Scientist: What is the target?

Colleague: It is an NADPH-dependent FMN reductase from Sporolactobacillus.

Scientist: And the site? Our binder is a 63-residue minibinder, and these are the sequences.

Target: MNKVVILSGSPAPGSRTEKVLQFMGDKLQEHGVSVKIISVREVSPETLFHADFQAREIHRIADFLAGADGCIVASPVYNVSLTGVLKALLDVLPRDIFSGMPVLPMMTGGTEKHFMALDYALKPVLAFMKGDILRGIYVMDKQISRTGNPPIKDEETLRRMDGQLAELLGRMKLKESTLCGDAEVKG

Starting binder: MSDEEREIRARIRALVRFLKRLVAAVKEMLRTEDLEPESRRDMRYEVTASEAIIRAAERRLRQ

Co-folded model of the target and the binder:
């Protein structure tokens, strides 16, 4: 069974970003994908830089990521950037944590101008960490209902999201096939 | 001080600079922009979380 880890960069509980991520996770589960959502709120700010317990907590997250077939990394946009908590977490993870893994970036924001944070802030960090980076998804805050089900009703946004999820799934299948086929061909 | 420890400290300093600039920018947005209540709430969480990380990082640098 393919496994996707969703890394939520939202520091705020019950955020629009988290609502969208749960919805994306539900769509993946409908396709038989195992989904694990990890929030930056699960990482203690006090423990990021100190003690053996810090190392254990970070290692657990790294193990989940390393065991995934694909990853979604998401953040609201603040000052044309990813959140500080997400940046801090990514900085303490192994530099090549996403090596050979398809990664789907997603951002939410208040204005159309902020979509550039996807390309200029989030994607470069994930690429530096060796991810196979998909085009990604930007969703306007006004299109997200925190109480609605589904939380997004705009058909164009849903079509783009479905297309990116399909691409993620497709890259996960290609990677799995390549690993297996390479071993058998070499023989 | 080891080369590994020196590199870790350099990375922590860079993170602190990033977080301080982000916090300052978000605080300015909270003060000057006509934000939806939900967005204002979420931005306050960012400030609080980032300031806690800065404090922890600066404590590490004093060791």
């Amino acid at each position: 069974m393919n496994k996707v880890v969703i890394l939520s960069g939202s520091p705020a509980p019950g955020s629009r970003t988290e609502k969208v991520l749960q919805f994306m996770g539900d769509k993946l589960q409908e396709h038989g994908v195992s989904v694990k959502i990890i929030s930056v709120r699960e990482v203690s700010p006090e423990t990021l830089f100190h003690a053996d317990f810090q190392a254990r907590e970070i290692h657990r997250i790294a193990d989940f990521l390393a065991g995934a077939d694909g990853c979604i990394v998401a953040s609201p946009v603040y000052n044309v950037s990813l959140t500080g908590v997400l940046k801090a977490l990514l900085d303490v993870l192994p530099r090549d944590i996403f090596s050979g893994m398809p990664v789907l970036p997603m951002m939410t924001g208040g204005t159309e101008k902020h979509f550039m944070a996807l390309d200029y802030a989030l994607k470069p960090v994930l690429a530096f960490m060796k991810g196979d980076i998909l085009r990604g998804i930007y969703v306007m805050d006004k299109q997200i209902s925190r109480t609605g089900n589904p939380p997004i009703k705009d058909e164009e946004t849903l079509r783009r999201m479905d297309g990116q999820l399909a691409e993620l799934l497709g890259r996960m299948k290609l990677k799995e096939s390549t690993l297996c086929g390479d071993a058998e061909v070499k023989g | 001080m080891s080369d590994e420890e020196r590199e870790i400290r350099a990375r922590i300093r860079a993170l602190v600079r990033f977080l301080k600039r982000l916090v300052a920018a978000v605080k300015e947005m909270l003060r000057t922009e006509d934000l939806e209540p939900e967005s204002r709430r979420d931005m306050r969480y960012e400030v609080t979380a980032s300031e806690a990380i800065i404090r922890a990082a600066e404590r590490r640098l004093r060791q």

Colleague: Two binder helices lie across a surface of helices and loops. The target offers a hydrophobic patch around P45, L48, F49, V85 and A88, loops carrying P11 to P13 and Y78 to T83, and charged residues including R16, R95 and R146. Every structure and outcome here is a computed prediction, with nothing measured in a laboratory.

Scientist: Each step is compared with the template, the best design so far. What does L15D do? Binder L15, in the first helix, rests against target F49, K87 and A88.

Colleague: It is predicted to weaken binding greatly. D15 loses those contacts and sits against target D91, which binder R11 now also leans on. The likely cost is trading a hydrophobic contact for two negative charges side by side.

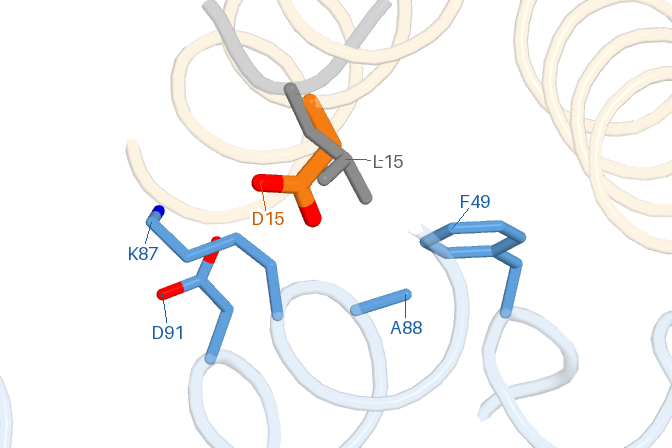
Binder L15D near target F49, K87, A88 and D91, with the old side chain gray, the new one orange and target residues blue. The close-ups each come from a single predicted structure, whose polar contacts are dashed; a bond that most other predictions lack is treated as absent in the text.

Scientist: What about E36D? Binder E36, in the loop between the helices, forms a salt bridge with target R16.

Colleague: This is computed to be favorable, and it becomes the template. D36 makes the same salt bridge, so the contacts don't explain the gain. Perhaps the shorter side chain holds its charge in place with less freedom to lose.

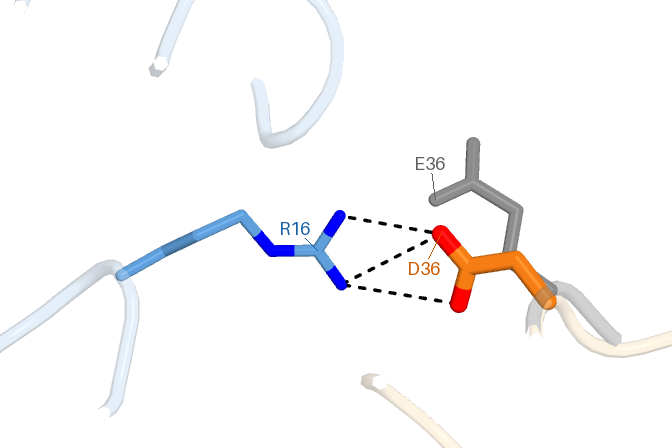
Binder E36D beside target R16.

Scientist: Next come L15Y and A52W together. L15 touches target F49, K87 and A88, while A52, in the second helix, touches target P45.

Colleague: The pair is expected to be a much weaker binder. The model cannot place it reliably, so there are no new contacts to read. Either large ring could crowd the hydrophobic patch, and this step cannot separate them.

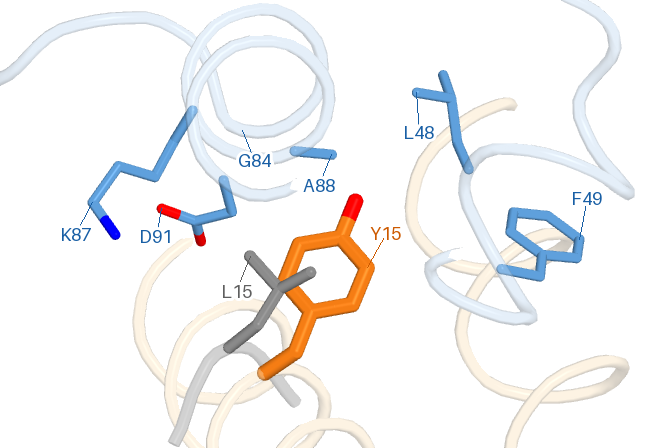
Binder L15Y among target L48, F49, K87, A88 and D91.

Scientist: How does A57R fare? Binder A57, in the second helix, lies against target F49.

Colleague: It is predicted to impair binding severely, leaving the binder's position uncertain. Alanine lets the helix approach the phenylalanine ring closely, and a long, charged arginine probably has no room there.

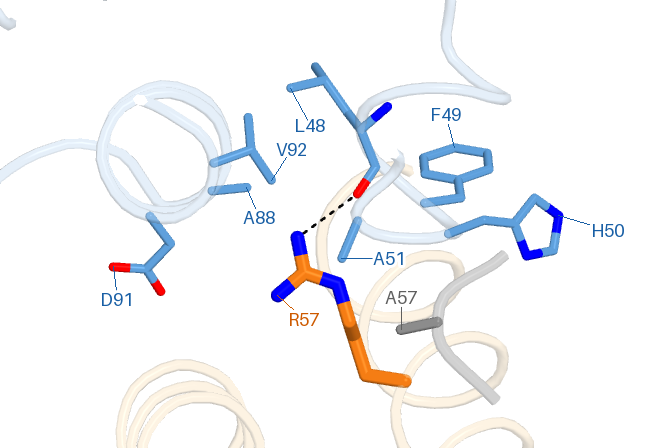
Binder A57R near target L48, F49, A88 and D91.

Scientist: And I53A? Binder I53, on that same helix, nestles among target P45, L48, F49, V85 and A88.

Colleague: That is computed to be highly unfavorable, and no dependable complex emerges. Isoleucine fills the middle of the patch, so a lone methyl group presumably leaves a hollow.

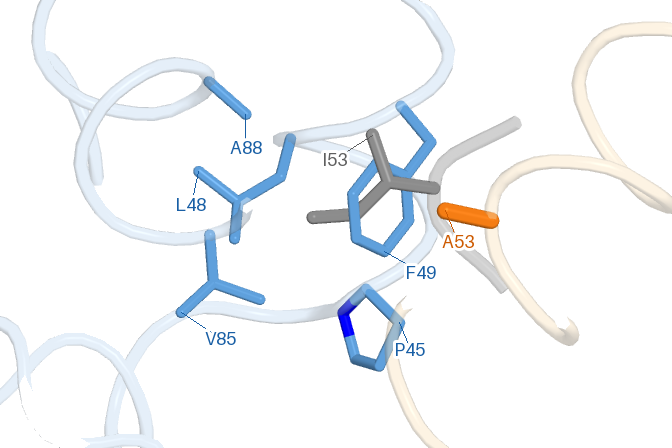
Binder I53A with target P45, L48, F49, V85 and A88.

Scientist: Take D36N with E46R. D36 pairs with target R16. Binder E46, in the second helix, touches target P11, Y78 and T83 and hydrogen-bonds to the backbone of G84.

Colleague: Together they are predicted to be very harmful, with no trustworthy placement of the binder. Asparagine gives up the charge facing R16, and arginine puts a long hydrogen-bond donor where an acceptor meets the target backbone. Either could be responsible.

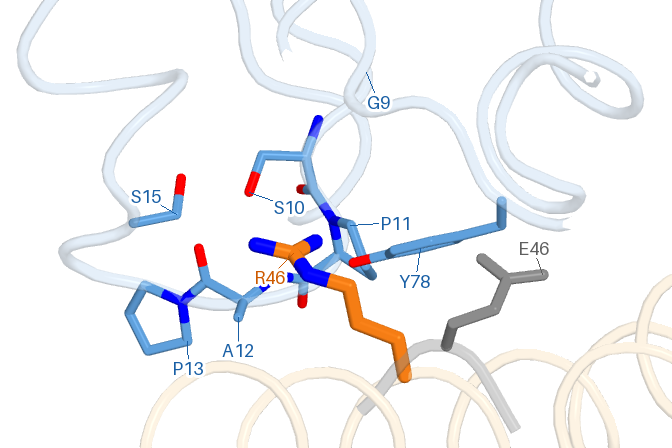
Binder E46R, laid onto the template's pose, near target S10, P11, A12 and Y78.

Scientist: What happens with A56L? In the template, binder A56 in the second helix contacts the target's E46 and F49.

Colleague: The variant is expected to be a weaker binder. L56 reaches target P45 and keeps target E46, but loses F49. The extra bulk may fit poorly at this edge of the patch, beside an acidic side chain.

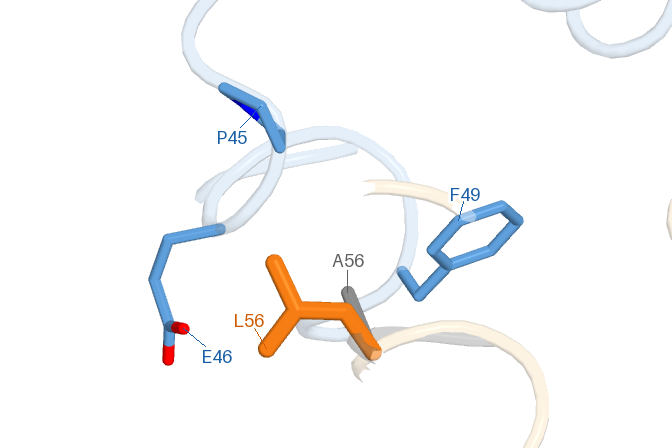
Binder A56L next to target P45, E46 and F49.

Scientist: Suppose we combine E46H and I53L. Binder E46 bonds to the target's G84 backbone beside P11, Y78 and T83, and I53 sits in the patch around target F49.

Colleague: Binding is predicted to weaken sharply, and the model settles on no clear arrangement. Histidine removes the carboxylate, while leucine keeps the volume but changes the branching. We cannot tell whether leucine alone would be tolerated.

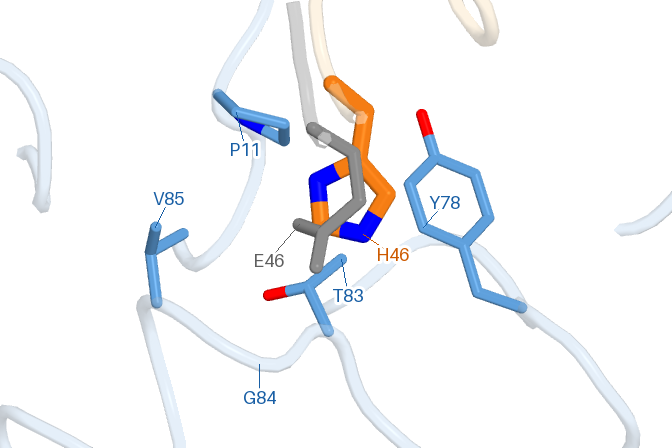
Binder E46H among target P11, Y78, T83, G84 and V85.

Scientist: How about E7R with L22F, both in the first helix? E7 makes a salt bridge with target R95, and L22 touches target Y78 and T83.

Colleague: This combination is computed to be strongly unfavorable. R7 finds no lasting partner, while F22 keeps Y78 and T83 and adds target S81 and G84. The charge reversal near R95 or crowding by the ring could explain it. Touching more of the target evidently need not mean a better fit.

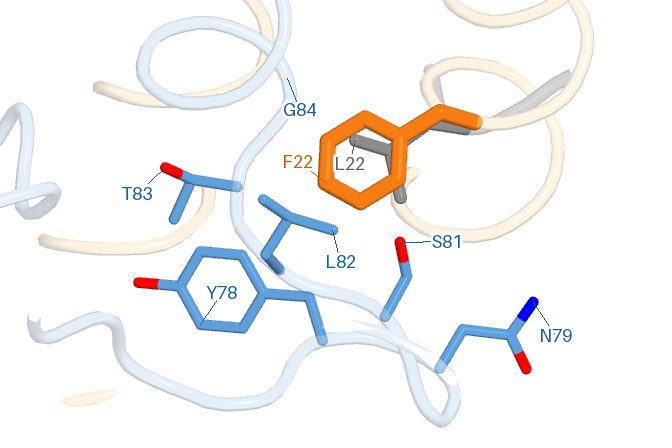
Binder L22F near target Y78, S81, T83 and G84.

Scientist: Now L15I with E46R. L15 meets target F49, K87 and A88, and binder E46 meets target P11, Y78, T83 and the G84 backbone.

Colleague: They are predicted to impair binding heavily, and the binding geometry is unresolved. E46R is shared with an earlier pair that fares similarly, which makes it a suspect. Still, it never appears alone, and isoleucine's branching near the backbone could also disturb the fit at 15.

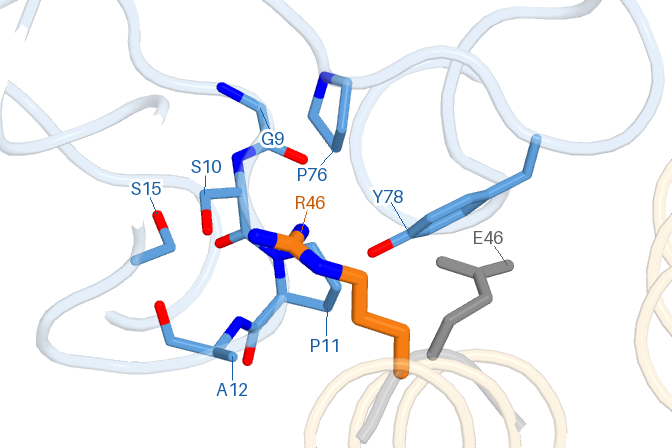
Binder E46R, laid onto the template's pose, near target S10, P11, P76 and Y78.

Scientist: What do E7K and R11Q do? E7 pairs with target R95. Binder R11, a turn further along, hydrogen-bonds to the backbone of target D91 and lies near the like charge of R95.

Colleague: The expectation is a far weaker binder. K7 has no stable contact, Q11 only grazes R95, and binder L22 loses target T83. Any relief from separating the arginines seems outweighed by losing the salt bridge, the backbone bond or both.

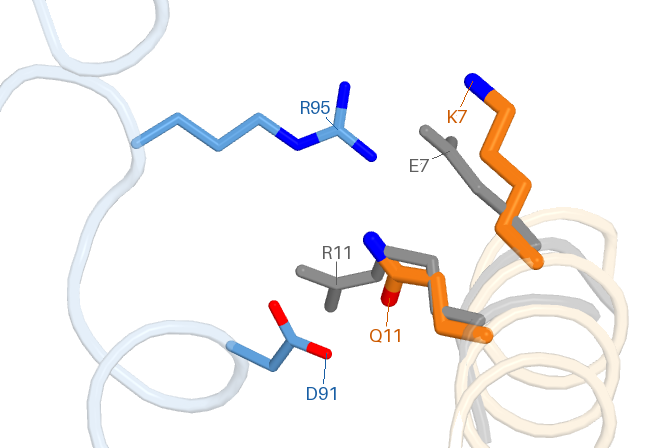
Binder R11Q and E7K with target D91 and R95.

Scientist: And E46D alone? The binder's glutamate there touches target P11, Y78 and T83 and bonds to the G84 backbone.

Colleague: It is predicted to be harmless, with no clear gain, so the template stays. D46 keeps those contacts and adds a hydrogen bond to the target's V85 backbone. Binder M29 also reaches target N79, and the backbone of binder D42 bonds to target Y78. Apparently a carboxylate of either length suits this spot.

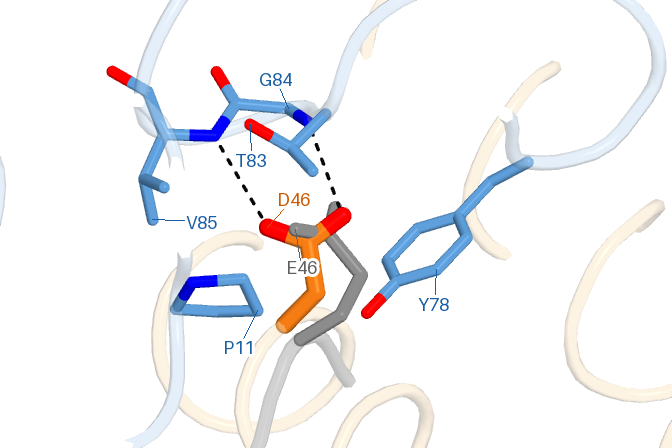
Binder E46D with target P11, Y78, T83, G84 and V85.

Scientist: Consider E38K. Binder E38, near the start of the second helix, lies against target R16 and R146 and forms salt bridges with both.

Colleague: That substitution is predicted to be severely harmful, and the model finds no convincing way to seat the binder. Lysine brings a positive charge to the two arginines, probably turning attraction into repulsion.

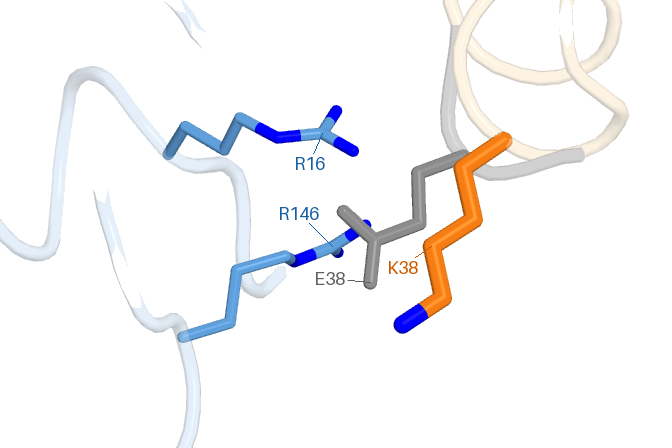
Binder E38K beside target R16 and R146.

Scientist: What of Y45M with R60A, both in the second helix? Y45 covers target P11, A12 and P13. R60 rests on target F49 and hydrogen-bonds to its backbone.

Colleague: They are computed to be very unfavorable. M45 keeps A12 and P13 but loses P11, and A60 still touches F49 without the hydrogen bond. Binder S39 also loses a hydrogen bond to target R16. The grip seems to loosen at both ends of the helix, though neither substitution can be singled out.

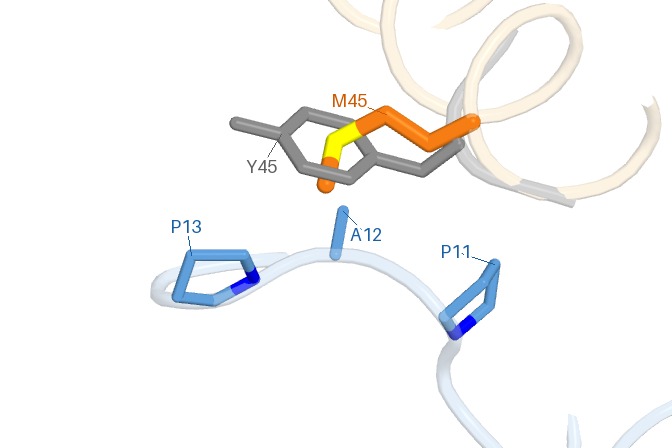
Binder Y45M near target P11, A12 and P13.

Scientist: Then D42G with Y45I, a turn apart on that helix? D42 touches target A12, and Y45 spans target P11, A12 and P13.

Colleague: This pair is predicted to strengthen binding, and it becomes the template. The G42 backbone hydrogen-bonds to target Y78, and I45 holds P11 and A12 while releasing P13. Binder M29 gains target N79, and binder E38 gains target S15. Smaller side chains may let the helix settle closer, but neither substitution earns the credit alone. The Y78 and N79 contacts also appear with E46D without a gain, so they are unlikely to be the whole explanation.

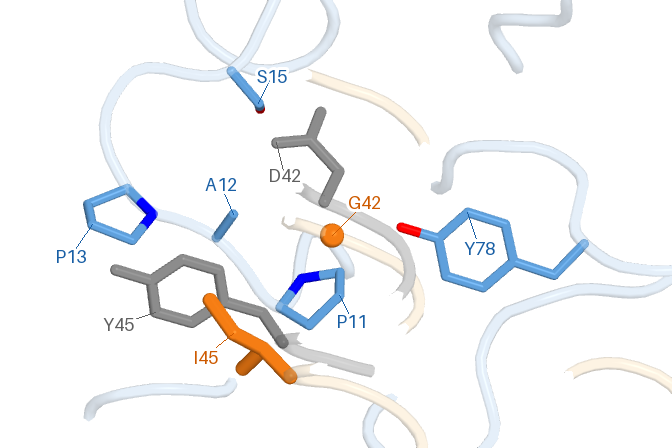
Binder D42G and Y45I with target P11, A12, P13, S15 and Y78.

Scientist: Where does D36N with A56W lead? D36 has its salt bridge to target R16, and A56 now just brushes the target's P45, E46 and F49.

Colleague: To what is expected to be a much weaker binder, with no reliable docking position. Tryptophan may be too bulky, in keeping with the leucine result at 56, and asparagine cannot form the salt bridge. Their shares are unknown.

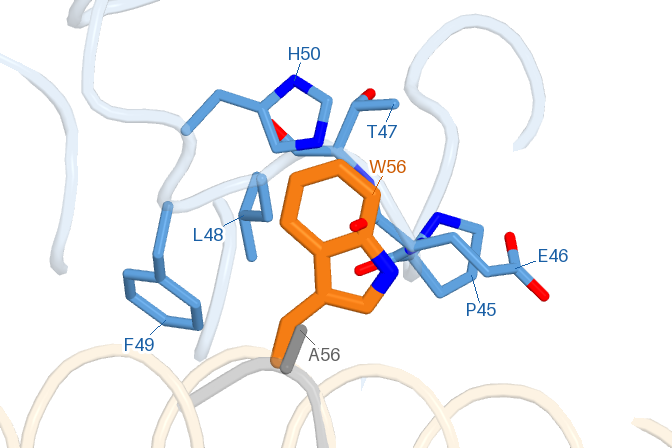
Binder A56W, laid onto the template's pose, near target P45, E46 and F49.

Scientist: How about A52V? Binder A52 sits against target P45.

Colleague: Binding is predicted to stay about the same, so the substitution is not carried forward. V52 keeps P45 and also touches the target's E46. There seems to be room for a little more bulk, but little reward for it.

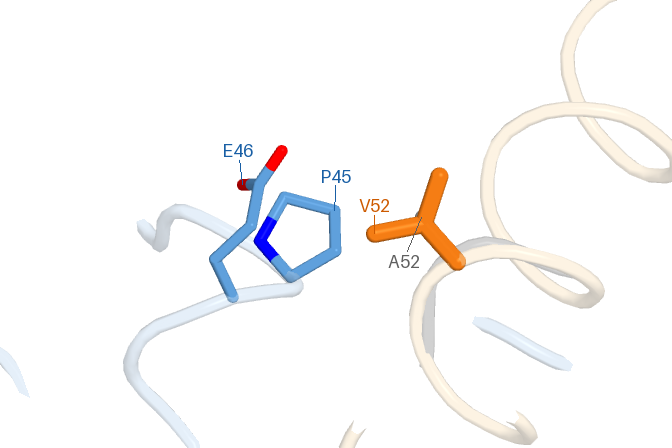
Binder A52V beside target P45 and E46.

Scientist: Which design is best overall?

Colleague: The one carrying E36D, D42G and Y45I. It is expected to be a far stronger binder than the starting design, and its interface is modelled with confidence.

Final binder: MSDEEREIRARIRALVRFLKRLVAAVKEMLRTEDLDPESRRGMRIEVTASEAIIRAAERRLRQ

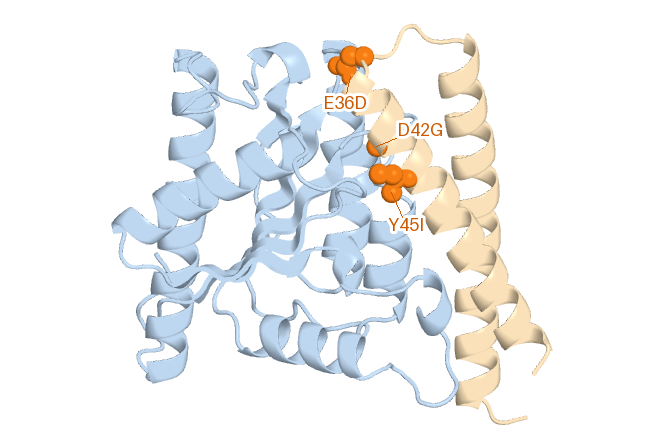
The whole final complex, with the target pale blue, the binder pale orange and the side chains that differ from the start as orange spheres.

Scientist: So what does this target want from a binder?

Colleague: The predictions favor hydrophobic side chains fitted to the patch around target F49: leucine at binder 15 and a full-sized isoleucine at 53. Nearby they favor small residues, with alanine at 56 and 57 and alanine or valine at 52. Facing target R16 and R146 they favor acids, with aspartate at binder 36 and glutamate at 38. Binder 46 suits either acid against the target's G84 backbone, and glycine at 42 with isoleucine at 45 suits the loops around target P11 and Y78.

Binder R11 and R60 look worth keeping, though each changes only alongside another substitution. The predictions argue against charge at 15 or 57, a hollow at 53, extra bulk at 56 and positive charge at 38. With less certainty, since the evidence comes from pairs, they also discourage removing the acid at 36 or 46, reversing the charge at 7, and putting aromatic rings at 15, 22 or 52.